Biochemist: The target is a nucleotidyltransferase from the Bacillus cereus group, or possibly one domain of it: MERNLLFSAVVGSHNYGLNDENSDVDRKEFYIPTFHDLVHKTNFEKSITSNDVDVEIKDVRSLINLFSKSNASYIEVLFSEQVGTTVETGRFFKKLYALRHDIARMNLPRLLACCLGMALSSLKEADKINNSVADANLKTPGKSLMKAYRVLDLFIRFYIGGFEDFGGAVYYSESERSTLLDIKNNKTPYEDALEMIKQKEKIVLELRESIADFHNPGHFEETKKKIELIVEEVIREFLMH

The starting minibinder is: MKKKKYVALMTARWYDKDGELLSDPKLWLFLVTPDEDKTEDEIADMIADAFGFRDGEDYTIEYEFEFEEIED

Backbone model:
């Protein structure tokens, strides 16, 4: 029995304004589990890679935890500039979309920790690439350095907007993107990029105390409940499809 | 000026090599917010590229779009 798509969203560099002619189009797709999946606890999540498109397939039930733990890579799907649904599922996506701002700020301590962890992971990848001695490997660390810079800068930009404009925090206008593209394209020397990233990390760490003023445990529980009800509603609607 | 936002209804049909319809038409809704002013044809091409509505080796695809500009 085939699964019904809830929605598919363009993510990644195309959503940040950081894409170029060589950038793949990345999508995240969210599917509604069938009755069979529920009974047998089927894991149907997977990644599909092609020459020009990468697609990550997810179970809509995973959104409850992904949003509750403030996974920035999944929050951004609700702020995508290109989202597709079926005619039958559009109204359920619209309910999630209406919550997007509440979801973006529902767990700010975890969002901060997520951004720091993602930056550390990208820095480790950049260090590995920078120390590679393989002559056939033409990779440079610029993309990984840019990813580290971006995710720290995302939290800072979100904070500057009072945690009310995640979409604006994600997207870089033409006048804003040159710094990130210079890092990505290795125009910024490696050690200079590391210092810039270290400065961003310091700012994020200093913001840690300030986020206590914006975090609301009641808001967290209320938002989580709304997400759960939407996921339950869509599964119920498509249970026998 | 704010970016324009669109809802797009797409009707898509896949045909085999003999021109026979492979399945019932599929209906999609898209919510799109282009970076700059684009014509409806340009937005349609953007969606088709992003979501993979392209001819394959053993099939062709035909699609039609209807657009409505919406406010936030």
């Amino acid at each position: 029995m085939e699964r019904n798509l809830l929605f598919s969203a363009v993510v990644g560099s195309h959503n940040y304004g950081l894409n170029d002619e060589n950038s793949d189009v990345d999508r995240k797709e969210f599917y509604i589990p069938t009755f069979h999946d529920l009974v047998h606890k089927t894991n149907f999540e997977k990644s599909i890679t092609s020459n020009d498109v990468d697609v990550e397939i997810k179970d809509v039930r995973s959104l409850i935890n992904l949003f509750s733990k403030s996974n920035a890579s999944y929050i951004e799907v609700l702020f995508s500039e290109q989202v597709g649904t079926t005619v039958e599922t559009g109204r359920f996506f619209k309910k999630l979309y209406a919550l997007r701002h509440d979801i973006a700020r529902m767990n700010l301590p975890r969002l901060l920790a997520c951004c720091l962890g993602m930056a550390l992971s990208s820095l480790k990848e950049a260090d590995k690439i920078n120390n590679s001695v393989a002559d056939a490997n033409l990779k440079t660390p610029g993309k990984s350095l840019m990813k580290a810079y971006r995710v720290l800068d995302l939290f800072i930009r979100f904070y500057i907007g009072g945690f009310e404009d995640f979409g604006g925090a994600v997207y870089y206008s033409e006048s804003e993107r040159s710094t990130l593209l210079d890092i990505k394209n290795n125009k910024t020397p490696y050690e200079d990029a590391l210092e810039m990233i270290k400065q961003k990390e310091k700012i994020v760490l200093e913001l840690r105390e300030s986020i206590a003023d914006f975090h609301n445990p009641g808001h967290f529980e209320e938002t989580k409940k709304k997400i759960e009800l939407i996921v339950e509603e869509v599964i119920r609607e498509f249970l026998m499809h | 000026m704010k970016k324009k936002k669109y809802v797009a209804l797409m009707t898509a049909r896949w045909y085999d090599k003999d021109g026979e319809l492979l399945s019932d038409p599929k209906l999609w809704l898209f919510l799109v917010t282009p970076d700059e002013d684009k014509t409806e044809d340009e937005i349609a091409d953007m969606i088709a590229d992003a979501f993979g509505f392209r001819d394959g080796e053993d099939y062709t695809i035909e699609y039609e779009f209807e657009f409505e500009e919406i406010e936030d």

Structural biologist: All the structures and binding changes here come from a computer model, not from laboratory measurement.

Biochemist: What does the mutation A50->N do in the binder's helix?

Structural biologist: It is predicted to bind about as well as the starting design. A50 makes a backbone hydrogen bond to the target's R27. Asparagine keeps that, rests against target V25 and adds a hydrogen bond to Q82. A polar group pays to shed its water, which may cancel the benefit of the new contacts. The parent sequence, meaning the best design so far, stays as it is.

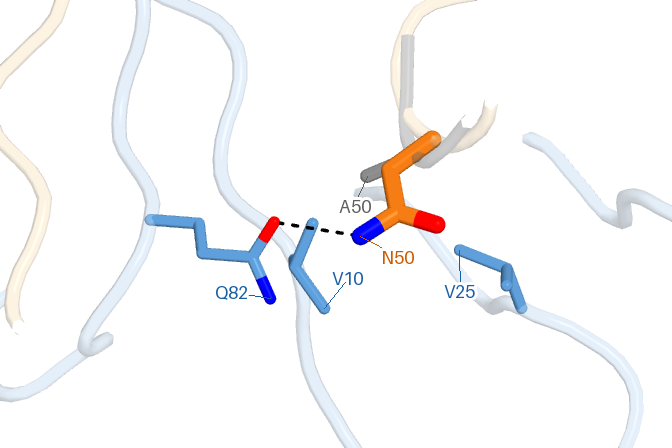
A50->N beside target V10, V25 and Q82, with the old side chain in gray, the new one in orange and target residues in blue. The close-ups each come from a single predicted structure, whose polar contacts are dashed; the text counts only contacts that most of the models share.

Biochemist: What about W28->H, M46->Y and F51->Y together?

Structural biologist: That variant is strongly disfavored by the calculation, and is dropped. In the parent sequence, W28 on the binder's second strand lies against target L5 and G84. From the helix, M46 touches Q82, while F51 nestles among S8, V10, R27, Q82, V83 and G84. The variant has no reliable docked position, so I can't describe its contacts. All three replacements bring polar groups to packing sites, which may be costly, but no single one can be blamed.

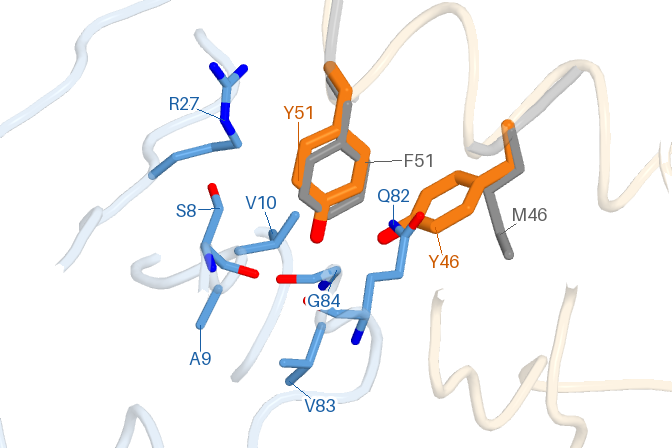
F51->Y and M46->Y laid onto the earlier design's pose, with target S8, A9, V10, R27, Q82, V83 and G84.

Biochemist: And F30->L, on that second strand?

Structural biologist: It is predicted to bind much worse, and the model again cannot place the binder with confidence. F30 lies over the target's G84. Glycine has no side chain, so a flat ring can settle close to the backbone there. Leucine is hydrophobic too, but smaller and branched, and presumably covers that spot poorly. The ring might also support the binder's own fold. F30 stays.

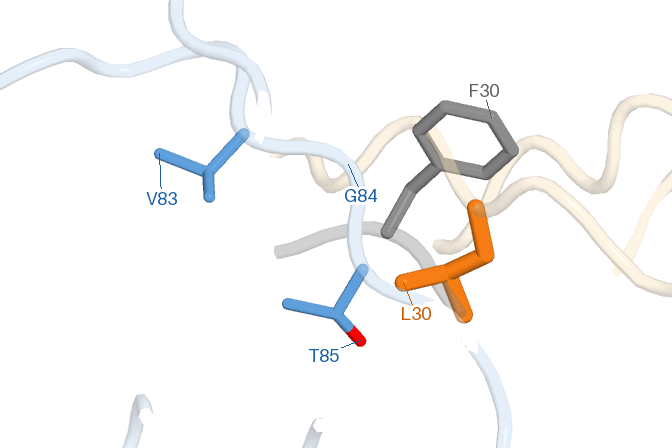
F30->L near target V83, G84 and T85.

Biochemist: How does V7->L fare, on the binder's first strand?

Structural biologist: The calculation sees essentially no difference. Neither valine nor leucine makes a lasting contact with the target from there. A salt bridge appears elsewhere, between binder D72 and target R100, but brings no evident advantage. The mutation isn't kept.

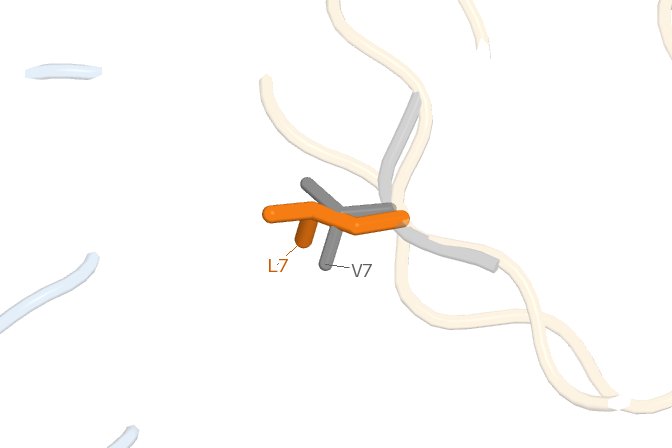
V7->L, with no target residue close enough to be drawn.

Biochemist: What happens with R54->K, in a binder loop?

Structural biologist: Predicted binding is about the same. R54 forms a salt bridge with the target's D52, whereas lysine, despite its matching charge, finds no stable partner. The bridge therefore seems to contribute little, as is common for charge pairs that water can reach. The parent sequence keeps its arginine.

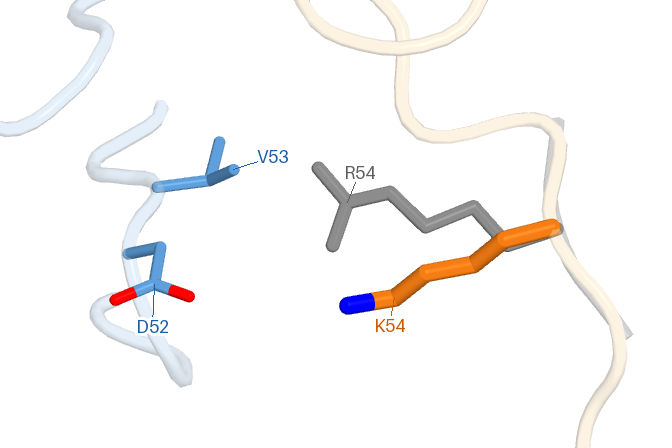
R54->K near target D52 and V53.

Biochemist: Back in the helix, what does I47->S do?

Structural biologist: This variant is predicted to bind worse, so I47 remains. Both residues only graze the target's Q82. Elsewhere, binder V32 loses its contact with Q82 and binder D35 its hydrogen bond to Y171, though the bridge from D72 to target R100 appears. My inference is that isoleucine helps hold the binder's helix against its own sheet, and that a small polar serine loosens the surface presented to the target.

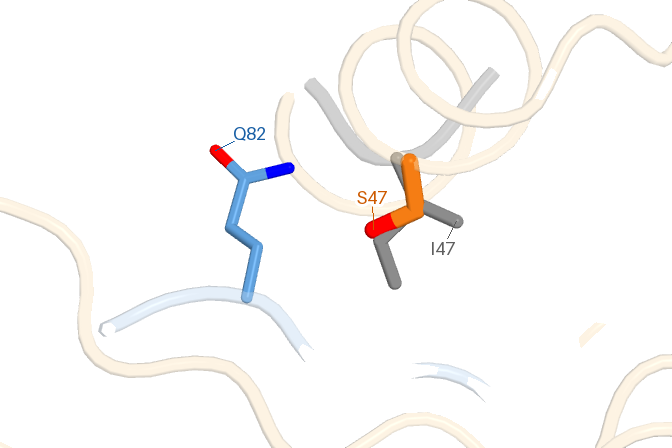
I47->S beside target Q82.

Biochemist: And L31->F, on the second strand?

Structural biologist: That one is favored by the calculation and becomes the parent sequence. Both residues make a main-chain hydrogen bond with the target's V83, part of the pairing between the binder's strand and the target's. Leucine's side chain touches Y97, while phenylalanine instead reaches T85 on the target's strand and F93 and K94 on a helix. The larger ring probably fills the space between strand and helix more fully. The gain comes even though binder L27 loses its backbone bond to V87, W28 its contact with G84, and D35 its hydrogen bond to Y171.

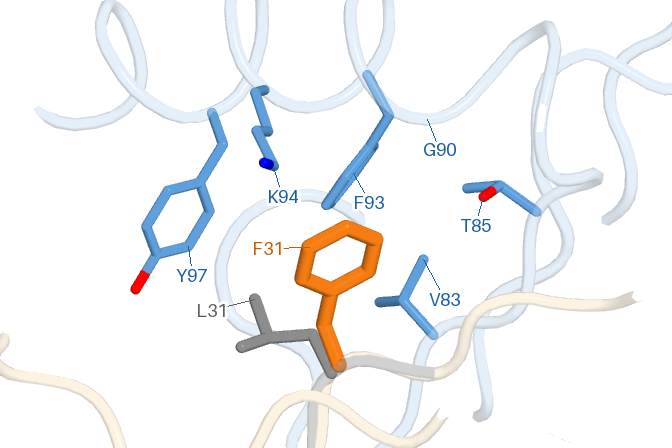
L31->F among target V83, T85, G90, F93, K94 and Y97.

Biochemist: What comes of L9->Y, on the first strand?

Structural biologist: The calculation disfavors it, and it is set aside. L9 just brushes the target's V87, and tyrosine makes no consistent contact. Binder D35 regains its packing and hydrogen bond with target Y171, so the contacts don't account for the decline. The bulkier ring may sit badly within the binder itself.

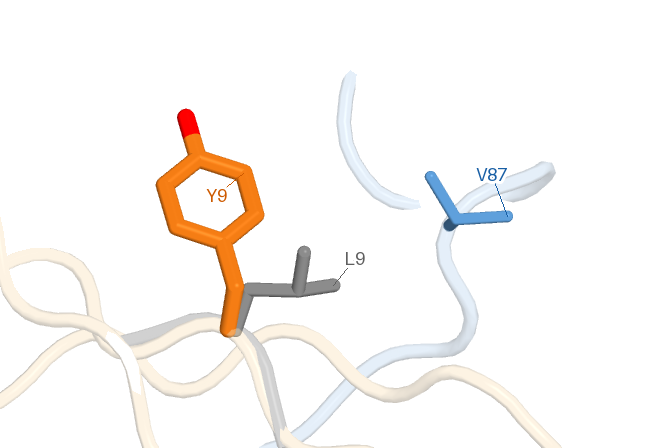
L9->Y near target V87.

Biochemist: How about K3->R, near the binder's N terminus?

Structural biologist: It leaves predicted binding roughly unchanged. Lysine forms a salt bridge with the target's E81. Arginine preserves it and also lies against E81 and Y171. Either positive side chain appears to serve, and the parent sequence stays the same.

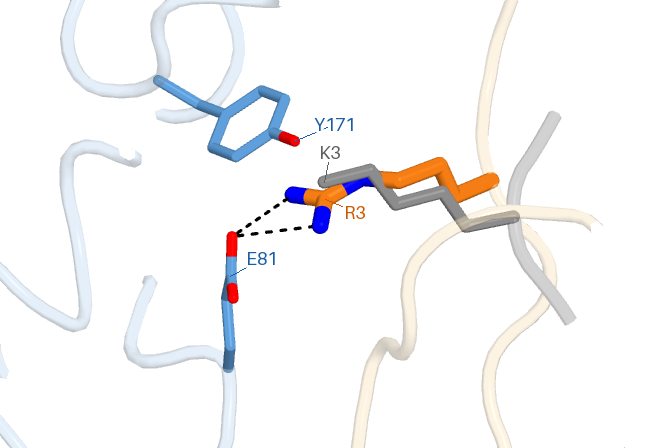
K3->R beside target E81 and Y171.

Biochemist: Suppose K3->R is combined with W28->F and A50->N.

Structural biologist: Together they are predicted to bind better, and all three enter the parent sequence. R3 maintains the bridge to the target's E81. Where W28 touched target L5, the smaller F28 rests on T86. N50 retains the backbone bond to R27 and again adds contact with V25 and a hydrogen bond to Q82. Binder L27 also recovers its main-chain bond with V87, restoring that end of the strand pairing. Against this, binder K5 loses a hydrogen bond to Y97, F31 its contact with T85, and F51 its contact with G84.

Biochemist: Is W28->F responsible, given that the other two were neutral alone?

Structural biologist: It could be, but it never appears alone, and the mutations may depend on one another. The credit belongs to the combination.

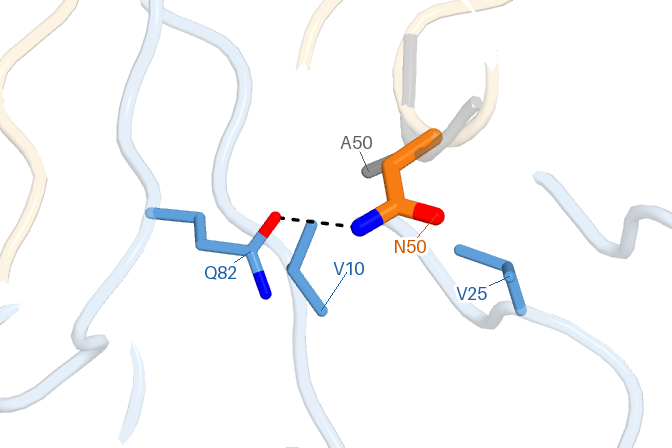
A50->N, one of this variant's mutations, with target V10, V25 and Q82.

Biochemist: What about L27->E, F31->L and E68->M in one variant?

Structural biologist: It is predicted to bind worse, and none of them is carried forward. E27 keeps both the backbone bond and the packing that L27 has with the target's V87, although it puts a charge beside a nonpolar side chain. Binder position 68, on the third strand, has no persistent target contact as either residue. L31 still pairs with V83, but trades F93 and K94 for Y97. Binder K5 and D35 regain their hydrogen bonds to target Y97 and Y171, without rescuing the variant. Losing the ring at 31 is a plausible cause, given the earlier single mutation, but the other changes may contribute.

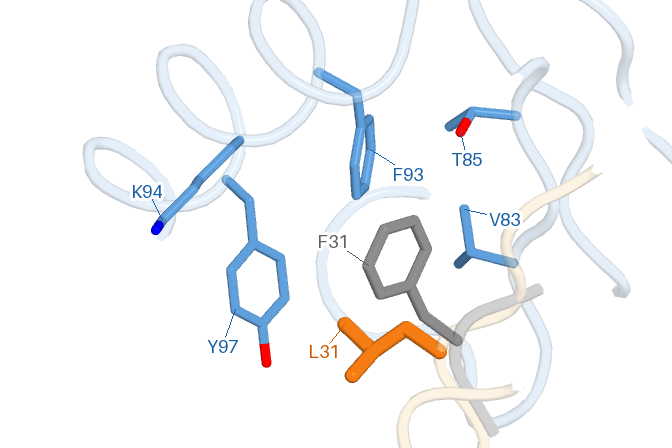
F31->L, one of this variant's mutations, with target V83, T85, F93, K94 and Y97.

Biochemist: What does P34->V do, further along the second strand?

Structural biologist: The calculation favors it, so V34 joins the parent sequence. Neither residue is in regular contact with the target, and the contacts offer no explanation. Proline lacks a backbone NH and often disrupts strands, whereas valine suits them. It may therefore steady the strand next to binder T33, which pairs with the target's E81.

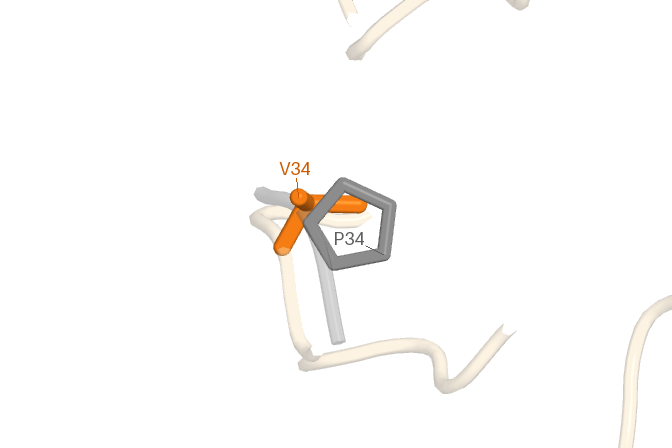
P34->V, with no target residue near enough to be shown.

Biochemist: And F51->Y on its own?

Structural biologist: Predicted binding is worse, so phenylalanine stays. F51 sits against the target's S8, V10, R27, Q82 and V83. Tyrosine keeps the packing on the first three and makes hydrogen bonds to the backbone of S8, Q82 and G84, but no longer packs against Q82 or V83. Burying the hydroxyl and making room for it probably cost more than those bonds return.

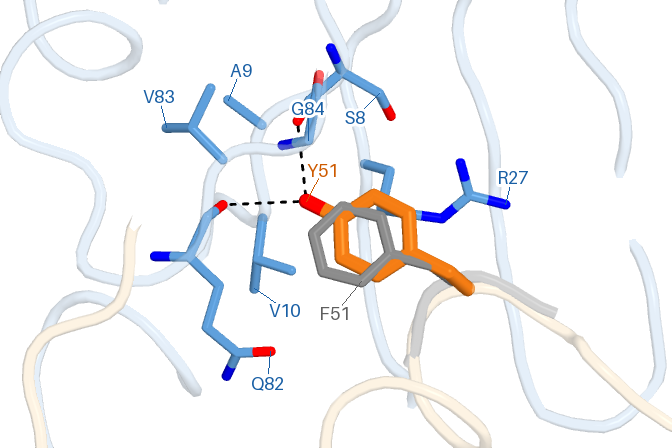
F51->Y among target S8, A9, V10, R27, Q82, V83 and G84.

Biochemist: What if the loop's charge is reversed, with R54->E?

Structural biologist: The calculation is about indifferent, and the parent sequence is unchanged. The salt bridge to the target's D52 disappears, and glutamate settles on no target residue. Together with the lysine variant, this suggests that charge matters little here, perhaps because the side chain can turn toward water.

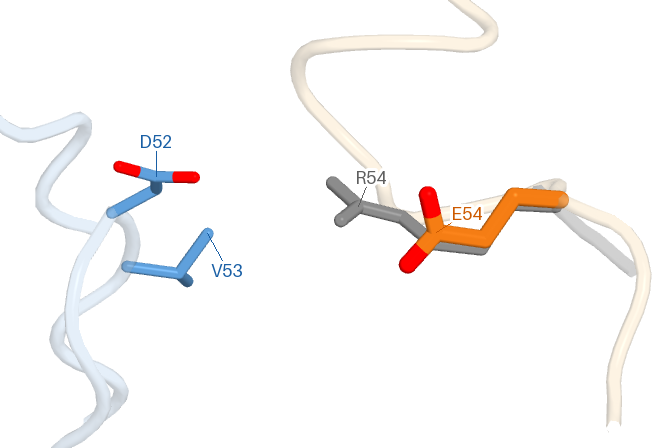
R54->E near target D52 and V53.

Biochemist: How does F51->L fare?

Structural biologist: It is predicted to bind about as well, and isn't adopted. Leucine holds on to the target's S8, V10, R27 and Q82 but not V83. Meanwhile binder F31 picks up packing on V83 and N50 on Q82, and R54 loses its bridge to D52. Set beside the tyrosine result, this suggests the pocket needs a nonpolar side chain that fits, and not necessarily a ring.

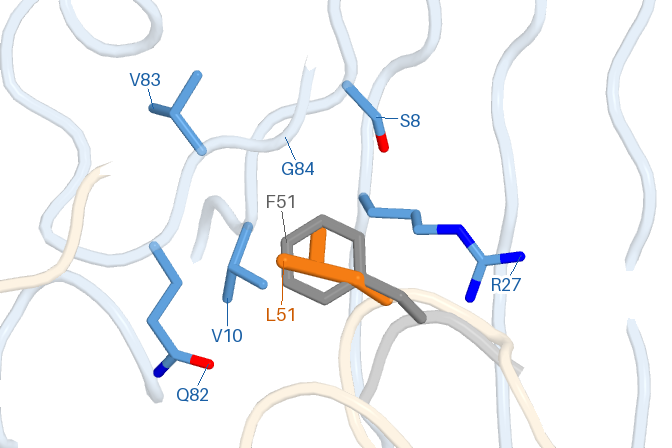
F51->L among target S8, V10, R27, Q82, V83 and G84.

Biochemist: Which design comes out best overall?

Structural biologist: The one carrying K3->R, W28->F, L31->F, P34->V and A50->N. It is predicted to bind far better than the starting design, and its interface is modelled with confidence.

Its sequence is: MKRKKYVALMTARWYDKDGELLSDPKLFLFFVTVDEDKTEDEIADMIADNFGFRDGEDYTIEYEFEFEEIED

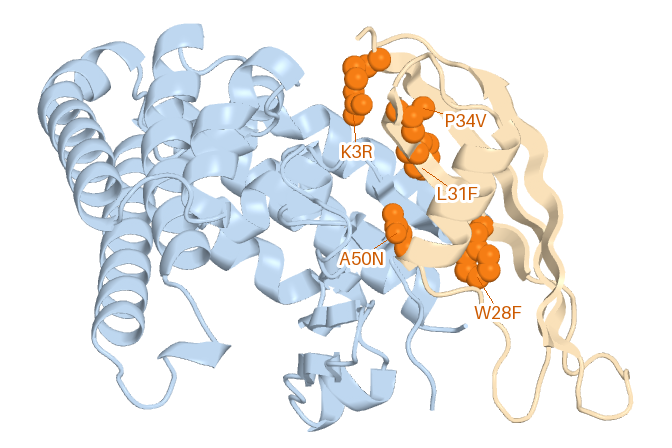
The final complex, with the target in pale blue, the binder in pale orange and the side chains that differ from the start as orange spheres.

Biochemist: So what does this target want from a binder?

Structural biologist: The predictions favor a strand running alongside the target's E81 to V87, with binder L27, L29, F31 and T33 making main-chain bonds to V87, T85, V83 and E81 respectively. On that strand they favor phenylalanine at 30 to cover G84, phenylalanine at 31 to reach F93 and K94, and valine over proline at 34. From the binder's helix, they favor a nonpolar residue at 51, phenylalanine or leucine, in the pocket by target S8, V10, R27 and Q82. Binder F28 on T86, N50 bonding to Q82 and R3 pairing with E81 are favored as a set, while the charge at 54 seems dispensable.

They argue against leucine at binder position 30, tyrosine at 51 or 9, and serine at 47. Extra hydrogen bonds and salt bridges are not reliably rewarded. Well-fitted nonpolar packing around the paired strand, and the residues that probably hold it in shape, appear to matter more.